The target is a PepSY domain-containing protein from Alphaproteobacteria.

Target sequence: MRNVLIAAAALGLLATPTMVQAQDPVTEEQAISIAERHGMVRLKDVDREDYGWEVEGWTADGREIEVEINHDGTVREIDIDDD

Starting nanobody sequence: QVQLVESGGGLVQAGGSLRLSCVVSGSIPPIYTLGWYRQAPGKQRELVAAILTSGILRYVDSVKGRFTISKDNAKKTVYLQMNSLKPEDTADYFCNLNQYGGGYTEVWGQGTQVTVSS

Folding the sequences together gives this model.
Amino acid sequence: MRNVLIAAAALGLLATPTMVQAQDPVTEEQAISIAERHGMVRLKDVDREDYGWEVEGWTADGREIEVEINHDGTVREIDIDDD
Amino acid sequence: QVQLVESGGGLVQAGGSLRLSCVVSGSIPPIYTLGWYRQAPGKQRELVAAILTSGILRYVDSVKGRFTISKDNAKKTVYLQMNSLKPEDTADYFCNLNQYGGGYTEVWGQGTQVTVSS
Repeated sequence: MRNVLIAAAALGLLATPTMVQAQDPVTEEQAISIAERHGMVRLKDVDREDYGWEVEGWTADGREIEVEINHDGTVREIDIDDD
Repeated sequence: QVQLVESGGGLVQAGGSLRLSCVVSGSIPPIYTLGWYRQAPGKQRELVAAILTSGILRYVDSVKGRFTISKDNAKKTVYLQMNSLKPEDTADYFCNLNQYGGGYTEVWGQGTQVTVSS
């Protein structure tokens, strides 16, 4: 009785396969949204790169920002002008 | 072609309020930001407030708690409610729309003057 209930719960855990599989690469819109979460308020340019996306723009205080985003949506690099 | 027309500027006493409007005409792009910028004589144009593509609202620190950006999609209008106005808010205020789709396109309005008397 107790073991059967535990096995049913374990089946639920086994049904969460975060298995490595091909995911759709992040879109241009998603890349822009990611850059906005990292401080961009105004878009200058967005370029497709081999690794993903390079998004350029400005922060609220007017500094230039560049956000490099991998195909999986993780941030590769953030570069903000210190001026 | 998108065009932006600002209105609602004028002369107001310090501590007063104004509401700026920016009417967007033409085809609304699917992905865009909306913003208000201002420029005082001899200064660079600076951000006041923006509605980002994600829907996040951003404000320059000097206006937080006093100004509110909003939009009405049915009227194709973006607003800037300005409360507790200060002489330092005196500037020409510009509406901005920034859109993308294989690059970027940016549109500015003509500006509307706000003068805050001490």

Every structure and every verdict on binding here is computed, not measured.

We begin with Thr33Phe/Thr53Asn/Tyr104His, numbering the nanobody sequentially. Thr33 in CDR1 grazes target Glu36, Thr53 in CDR2 packs against that glutamate and hydrogen-bonds to it, and Tyr104 in CDR3 rests on target Leu43. Were the binder to take on these mutations, predicted binding would improve, so this becomes the reference, the design we build on.

Phe33 spreads over target Ile32, Glu36, Met40, Val41 and Leu43. Asn53 keeps only the backbone bond, His104 makes little contact, and binder Tyr100 trades target Ile32 for a hydrogen bond to Glu28. Covering a largely hydrophobic patch with a ring plausibly helps, though the mutations cannot be separated.

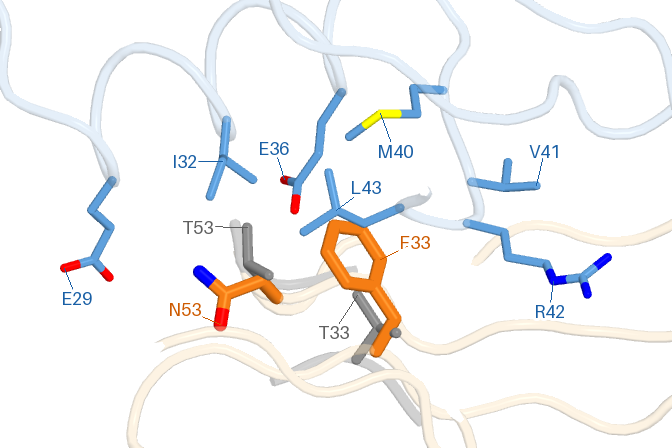
Thr33Phe and Thr53Asn near target Ile32, Glu36 and Val41, with old side chains gray, new ones orange and target residues blue. Dashes in these pictures mark polar contacts in a single prediction; the text counts only contacts that most of the models share.

Next comes Asn53Arg/Ser54Asn/Arg58Met, all in CDR2. Asn53 and Ser54 hydrogen-bond to target Glu36, and Arg58 lies against target Val41. The binding outlook is likely very negative. The variant cannot be placed reliably, so disruption around Glu36 is only a guess.

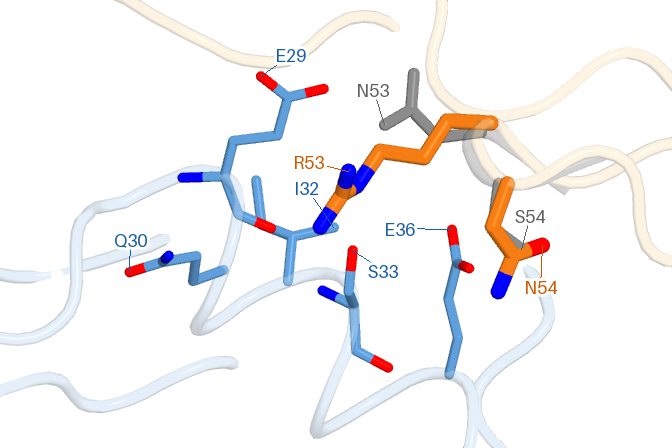
Asn53Arg and Ser54Asn laid onto the reference pose, near target Ser33 and Glu36.

Asn53Ile/Asn98Phe replaces two polar side chains. Asn53 holds target Glu36 through its backbone, while Asn98 in CDR3 touches target Leu43 and hydrogen-bonds to its main chain. In the model this variant looks like a far better binder, and it becomes the reference.

Ile53 keeps the backbone bond and adds packing against target Ile32 and Leu43, while Phe98 lies against target Arg42 and Trp58. Binder Phe33 gives up Ile32 and gains Arg42, to which framework Tyr37 now hydrogen-bonds. Both new side chains probably bury more surface, and a ring suits arginine and tryptophan neighbours, but the credit cannot be divided yet.

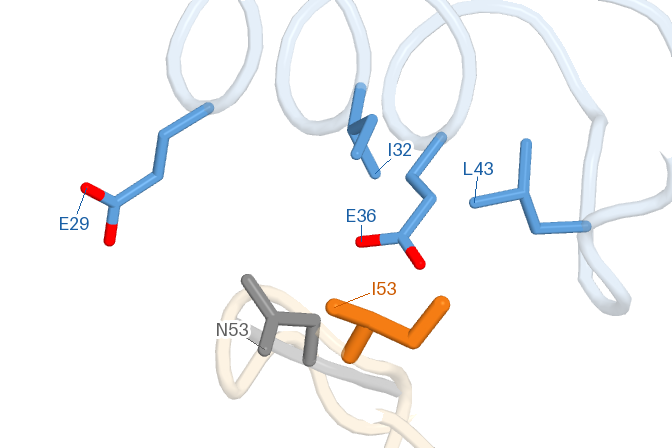
Asn53Ile among target Glu29, Ile32, Glu36 and Leu43.

In Leu52Val/Ile56Asn/Tyr100Leu, the outgoing Leu52 contacts target Glu36 and Val41, Ile56 contacts target Glu36 and Arg37, and Tyr100 covers target Leu43 and Lys44. Under these mutations, predicted affinity falls steeply. No dependable pose emerges; packing may be weakened against both the target's helix and its strand.

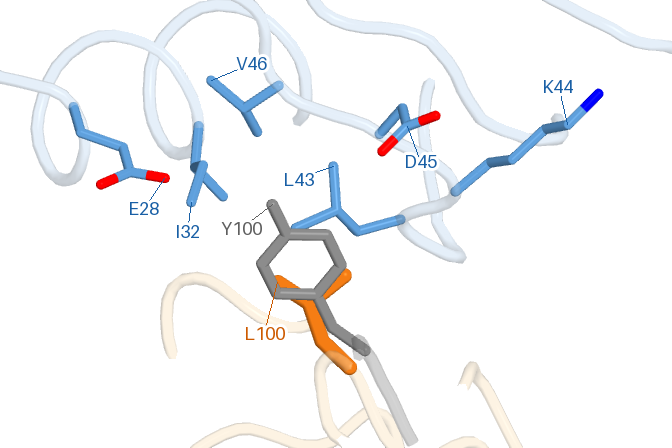
Tyr100Leu laid onto the reference pose, near target Leu43 and Lys44.

Phe33Met/Tyr100Glu exchanges the ring on target Val41 and Arg42 and the ring on target Leu43 and Lys44. Computed affinity is greatly decreased relative to the reference. The placement is uncertain, but losing aromatic surface while adding a carboxylate against an acidic target is a plausible cause.

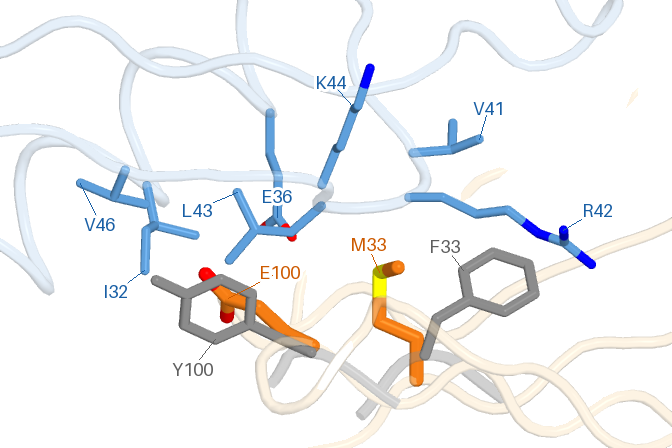
Tyr100Glu and Phe33Met laid onto the reference pose, along target Val41 to Lys44.

His104Tyr restores a starting residue. In the reference, His104 packs against target Lys44 and hydrogen-bonds to its backbone. Were the binder to take back the tyrosine, the predicted result would be a large loss of binding. Tyr104 finds no stable contact, and binder Ile56 loses target Glu36. Histidine evidently matters in this background, probably because its compact ring sets a nitrogen at the right distance from the strand.

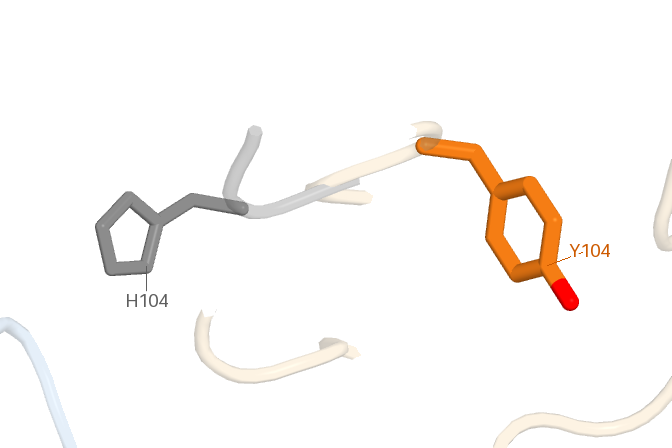
His104Tyr with the old binder laid onto the new pose, and no target residue near enough to draw.

Phe98Leu changes only the ring lying on target Arg42 and Trp58. The predicted outlook for binding is strongly negative. Leu98 merely brushes target Arg42 and Leu43, and binder Tyr100 loses target Lys44. Hydrophobicity alone seems insufficient here, since leucine lacks the reach and flat face of phenylalanine.

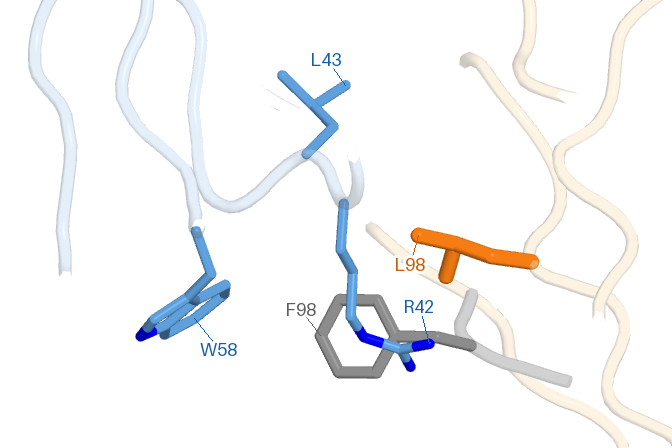
Phe98Leu beside target Arg42, Leu43 and Trp58.

The next step is Ile53Leu/Ser54Lys/Tyr100Phe. Ile53 sits on target Ile32 and Leu43, Ser54 touches target Ser33 and hydrogen-bonds to Glu36, and Tyr100 covers target Leu43 and Lys44. The variant looks like a much worse binder in the prediction, with no trustworthy pose. Lysine may be too long for the serine's niche, though this step cannot assign blame.

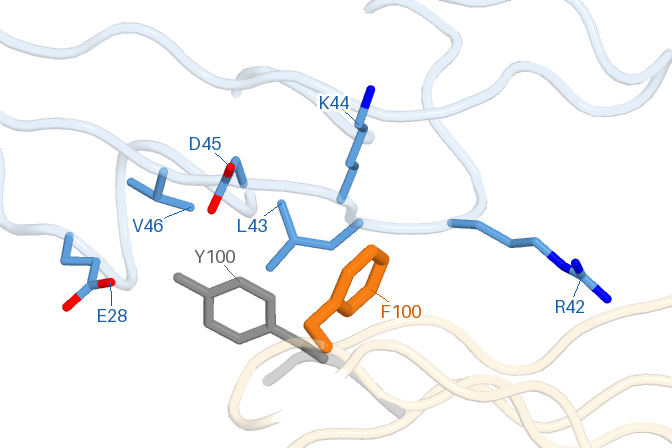
Tyr100Phe laid onto the reference pose, along target Arg42 to Val46.

Phe33Thr/Ile53Thr/Phe98Asn returns three positions to their starting residues. On the target, Phe33 covers Val41 and Arg42, Ile53 covers Ile32 and Leu43, and Phe98 covers Arg42 and Trp58. Under this reversion, modelled affinity moves sharply downward. Thr53 engages target Glu36 again, but Thr33 hardly reaches it and Asn98 has no lasting contact. Small polar groups apparently cannot replace the combined packing.

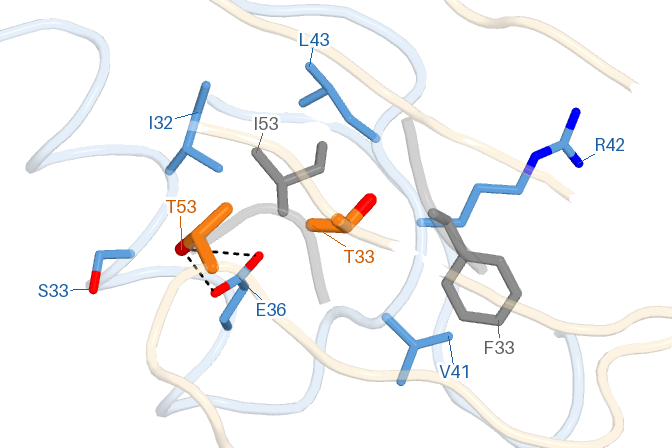
Ile53Thr and Phe33Thr near target Ile32, Glu36, Val41 and Leu43.

Leu52Ile/Phe98Val puts beta-branched residues in place of the leucine on target Glu36 and Val41 and the ring on target Arg42 and Trp58. Expected affinity is far below that of the reference. Ile52 keeps the same partners, whereas Val98 only skims Arg42, and binder Ser54 and Ile56 lose packing against the helix. The missing ring is a likely cause, as with Phe98Leu, although Ile52 may also unsettle CDR2.

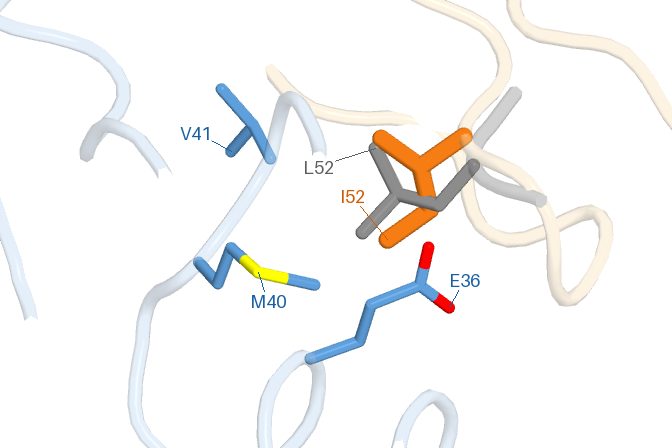
Leu52Ile beside target Glu36, Met40 and Val41.

Leu52His alters that same leucine, on target Glu36 and Val41, by itself. Were the binder to adopt it, predicted binding would suffer badly. There is no reliable pose to inspect, but a rigid polar ring may fit poorly where an aliphatic side chain met the valine.

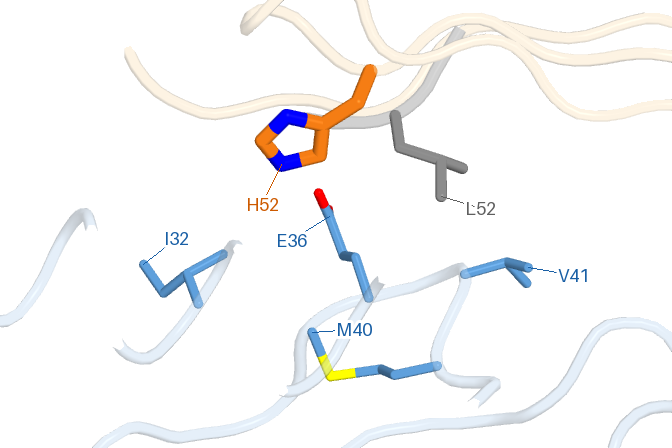
Leu52His laid onto the reference pose, near target Glu36 and Val41.

Leu52Ile/Ser54Asp/Arg58Glu surrounds target Glu36: Leu52 packs against it, Ser54 hydrogen-bonds to it, and Arg58 bonds to its backbone. The computed binding outlook is very poor. The complex is not placed with confidence; repulsion between the new carboxylates and Glu36 would be a natural explanation.

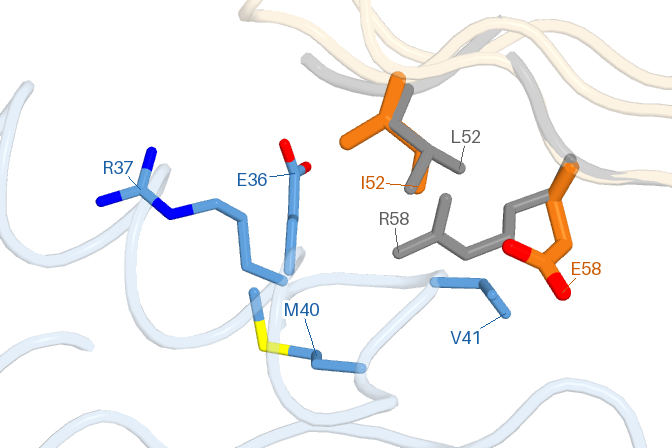
Leu52Ile and Arg58Glu laid onto the reference pose, near target Glu36, Arg37 and Val41.

Ile31Arg changes a CDR1 residue that has no steady contact in the reference. The modelled variant looks like a better binder and becomes the new reference. Arg31 forms a salt bridge with Glu28 on the target's helix. The gain belongs to this mutation alone, presumably because a long cationic side chain reaches an acid that isoleucine could not use.

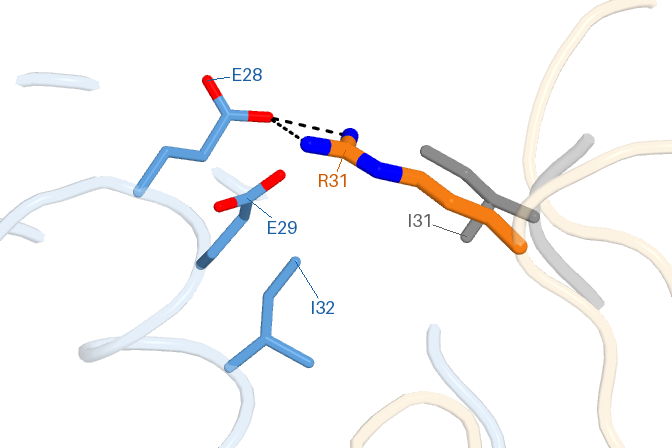
Ile31Arg near target Glu28, Glu29 and Ile32.

In Phe33Thr/Leu34Glu/Arg58Gln, Phe33 starts on target Val41 and Arg42, Leu34 has no regular target partner, and Arg58 only brushes target Glu36 and Val41. Under these mutations, predicted affinity hardly moves, and the reference stays as it is.

Thr33 packs against target Val41 and hydrogen-bonds to its backbone, Glu34 makes no steady contact, and Gln58 remains marginal. The new bond may compensate for the ring. That suggests the earlier triple reversion suffered mainly at positions 53 and 98, though the backgrounds differ.

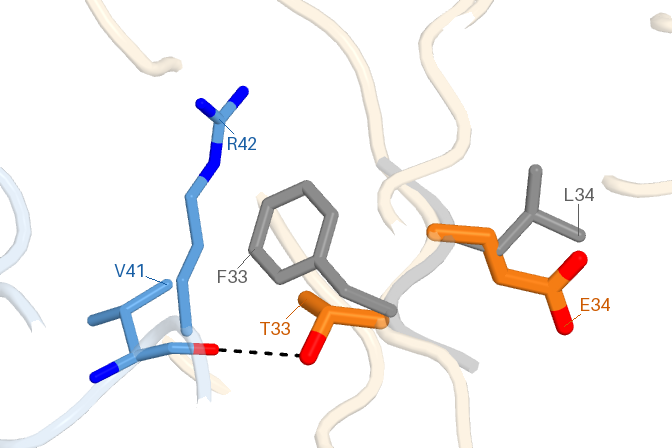
Phe33Thr and Leu34Glu with target Val41 and Arg42.

Ser54Leu/Phe98Ile places aliphatic side chains where serine hydrogen-bonds to target Glu36 and phenylalanine meets target Arg42 and Trp58. Computed affinity is much reduced relative to the reference, and no convincing pose is found. Losing both the hydroxyl and the ring could account for it.

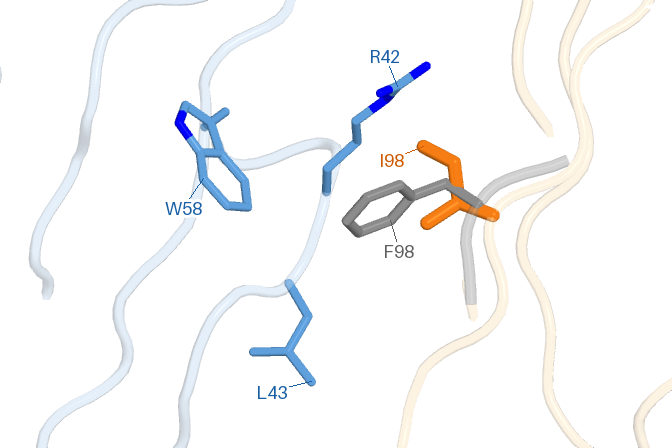
Phe98Ile laid onto the reference pose, beside target Arg42, Leu43 and Trp58.

Ile56Asp/Tyr100Trp/Glu106Tyr involves Ile56 on target Glu36 and Arg37, Tyr100 on target Leu43 and Lys44, and the salt bridge from Glu106 to target Arg42. Were the binder to take on all three, a large loss of binding would be expected. The geometry is unresolved, but tyrosine cannot keep the salt bridge, and Asp56 would bring like charge near Glu36.

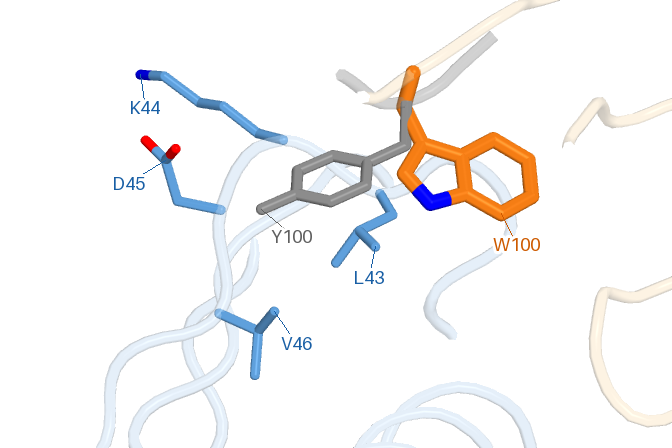
Tyr100Trp laid onto the reference pose, along target Leu43 to Val46.

Phe33Gln/Asn96Arg/Tyr100Arg changes residues facing the target's strand, where Phe33 covers Val41 and Arg42, Asn96 hydrogen-bonds to Arg42, and Tyr100 covers Leu43 and Lys44. The predicted binding outlook is negative. The nanobody adopts a different pose, with Arg96 pairing with target Glu77 and Arg100 with target Asp79, Asp81 and Asp83. The added positive charge seems to draw it to this acidic C-terminal stretch, where the salt bridges do not make up for the original interface.

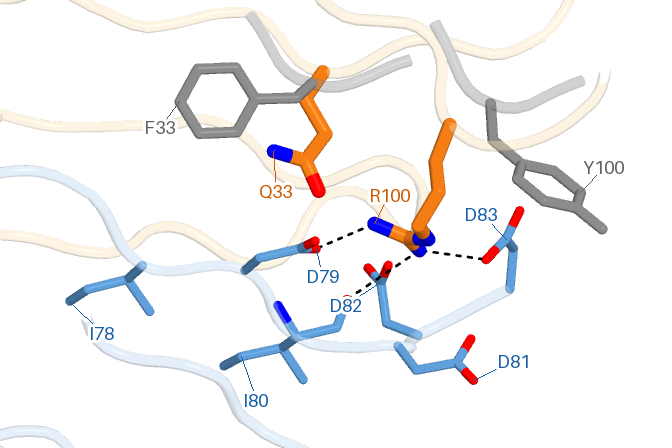
Tyr100Arg and Phe33Gln with the old binder laid onto the new pose, along target Ile78 to Asp83.

Arg31Ser/Ile56Val/Glu106Asp shortens three side chains. Arg31 pairs with target Glu28, Ile56 rests on target Glu36 and Arg37, and Glu106 pairs with target Arg42. By prediction, this looks like a far worse binder than the reference. Asp106 keeps its salt bridge, but Ser31 and Val56 lose their hold, binder Phe98 leaves target Trp58, and His104 loses its bond to target Lys44. The damage probably accumulates across the interface.

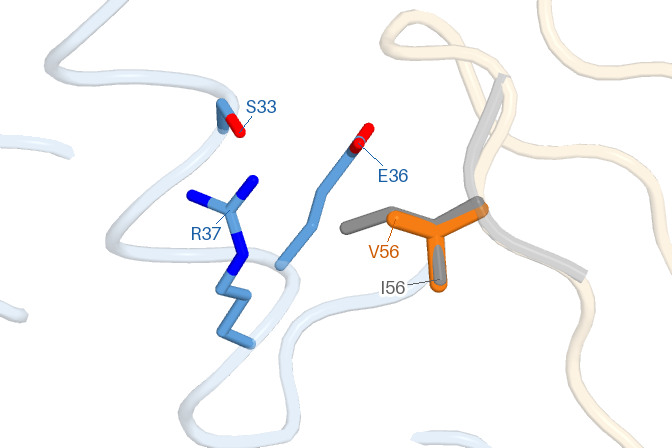
Ile56Val near target Ser33, Glu36 and Arg37.

Tyr100Phe removes just the hydroxyl from the ring on target Leu43 and Lys44. Under this mutation, modelled affinity is essentially unchanged, and the reference keeps its tyrosine. Phe100 packs along the target from Leu43 to Val46, so the hydroxyl appears dispensable. The loss with Ile53Leu/Ser54Lys/Tyr100Phe therefore more likely arises in CDR2.

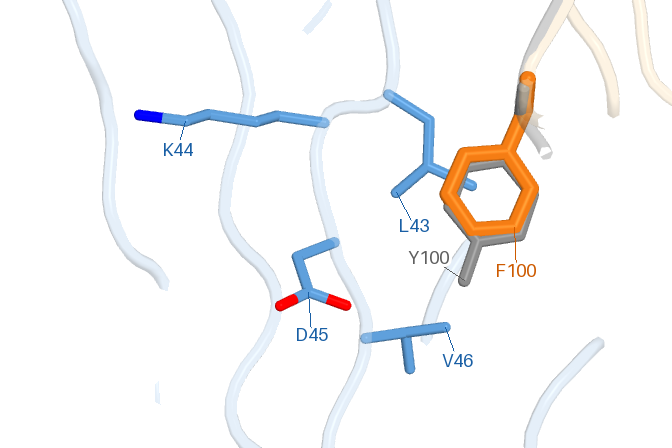
Tyr100Phe beside target Leu43, Lys44, Asp45 and Val46.

The best design overall carries Ile31Arg/Thr33Phe/Thr53Ile/Asn98Phe/Tyr104His and is predicted to bind far better than the starting nanobody.

Final sequence: QVQLVESGGGLVQAGGSLRLSCVVSGSIPPRYFLGWYRQAPGKQRELVAAILISGILRYVDSVKGRFTISKDNAKKTVYLQMNSLKPEDTADYFCNLFQYGGGHTEVWGQGTQVTVSS

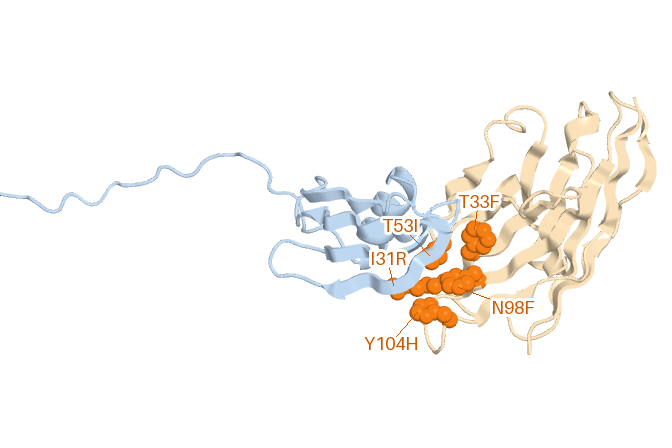
The final complex, with the target pale blue, the binder pale orange and side chains that differ from the start as orange spheres.

The predictions favor a binder that grips both the target's helix and the strand from Val41 to Val46. On the helix side, they favor Arg31 opposite target Glu28, Ile53 bridging target Ile32 and Leu43, and a small hydrogen-bonding Ser54 with aliphatic Leu52 and Ile56 around target Glu36. On the strand side, they favor aromatic Phe98 against target Arg42 and Trp58, with binder Tyr37, Asn96 and Glu106 as polar partners for that arginine, and His104 bonding to the backbone of target Lys44. Single mutations support the choices at binder positions 31, 52, 98 and 104; the others rest on contacts and combined changes.

There is some latitude at binder position 100, where tyrosine and phenylalanine serve about equally, and at 33, where threonine can stand in for phenylalanine in at least one setting. The predictions disfavor smaller, non-aromatic residues at 98, histidine at 52 and tyrosine at 104. Less directly, they argue against bulk at 54, acidic CDR2 residues near target Glu36, and arginines at 96 and 100, which may pull the binder toward the target's acidic C-terminus.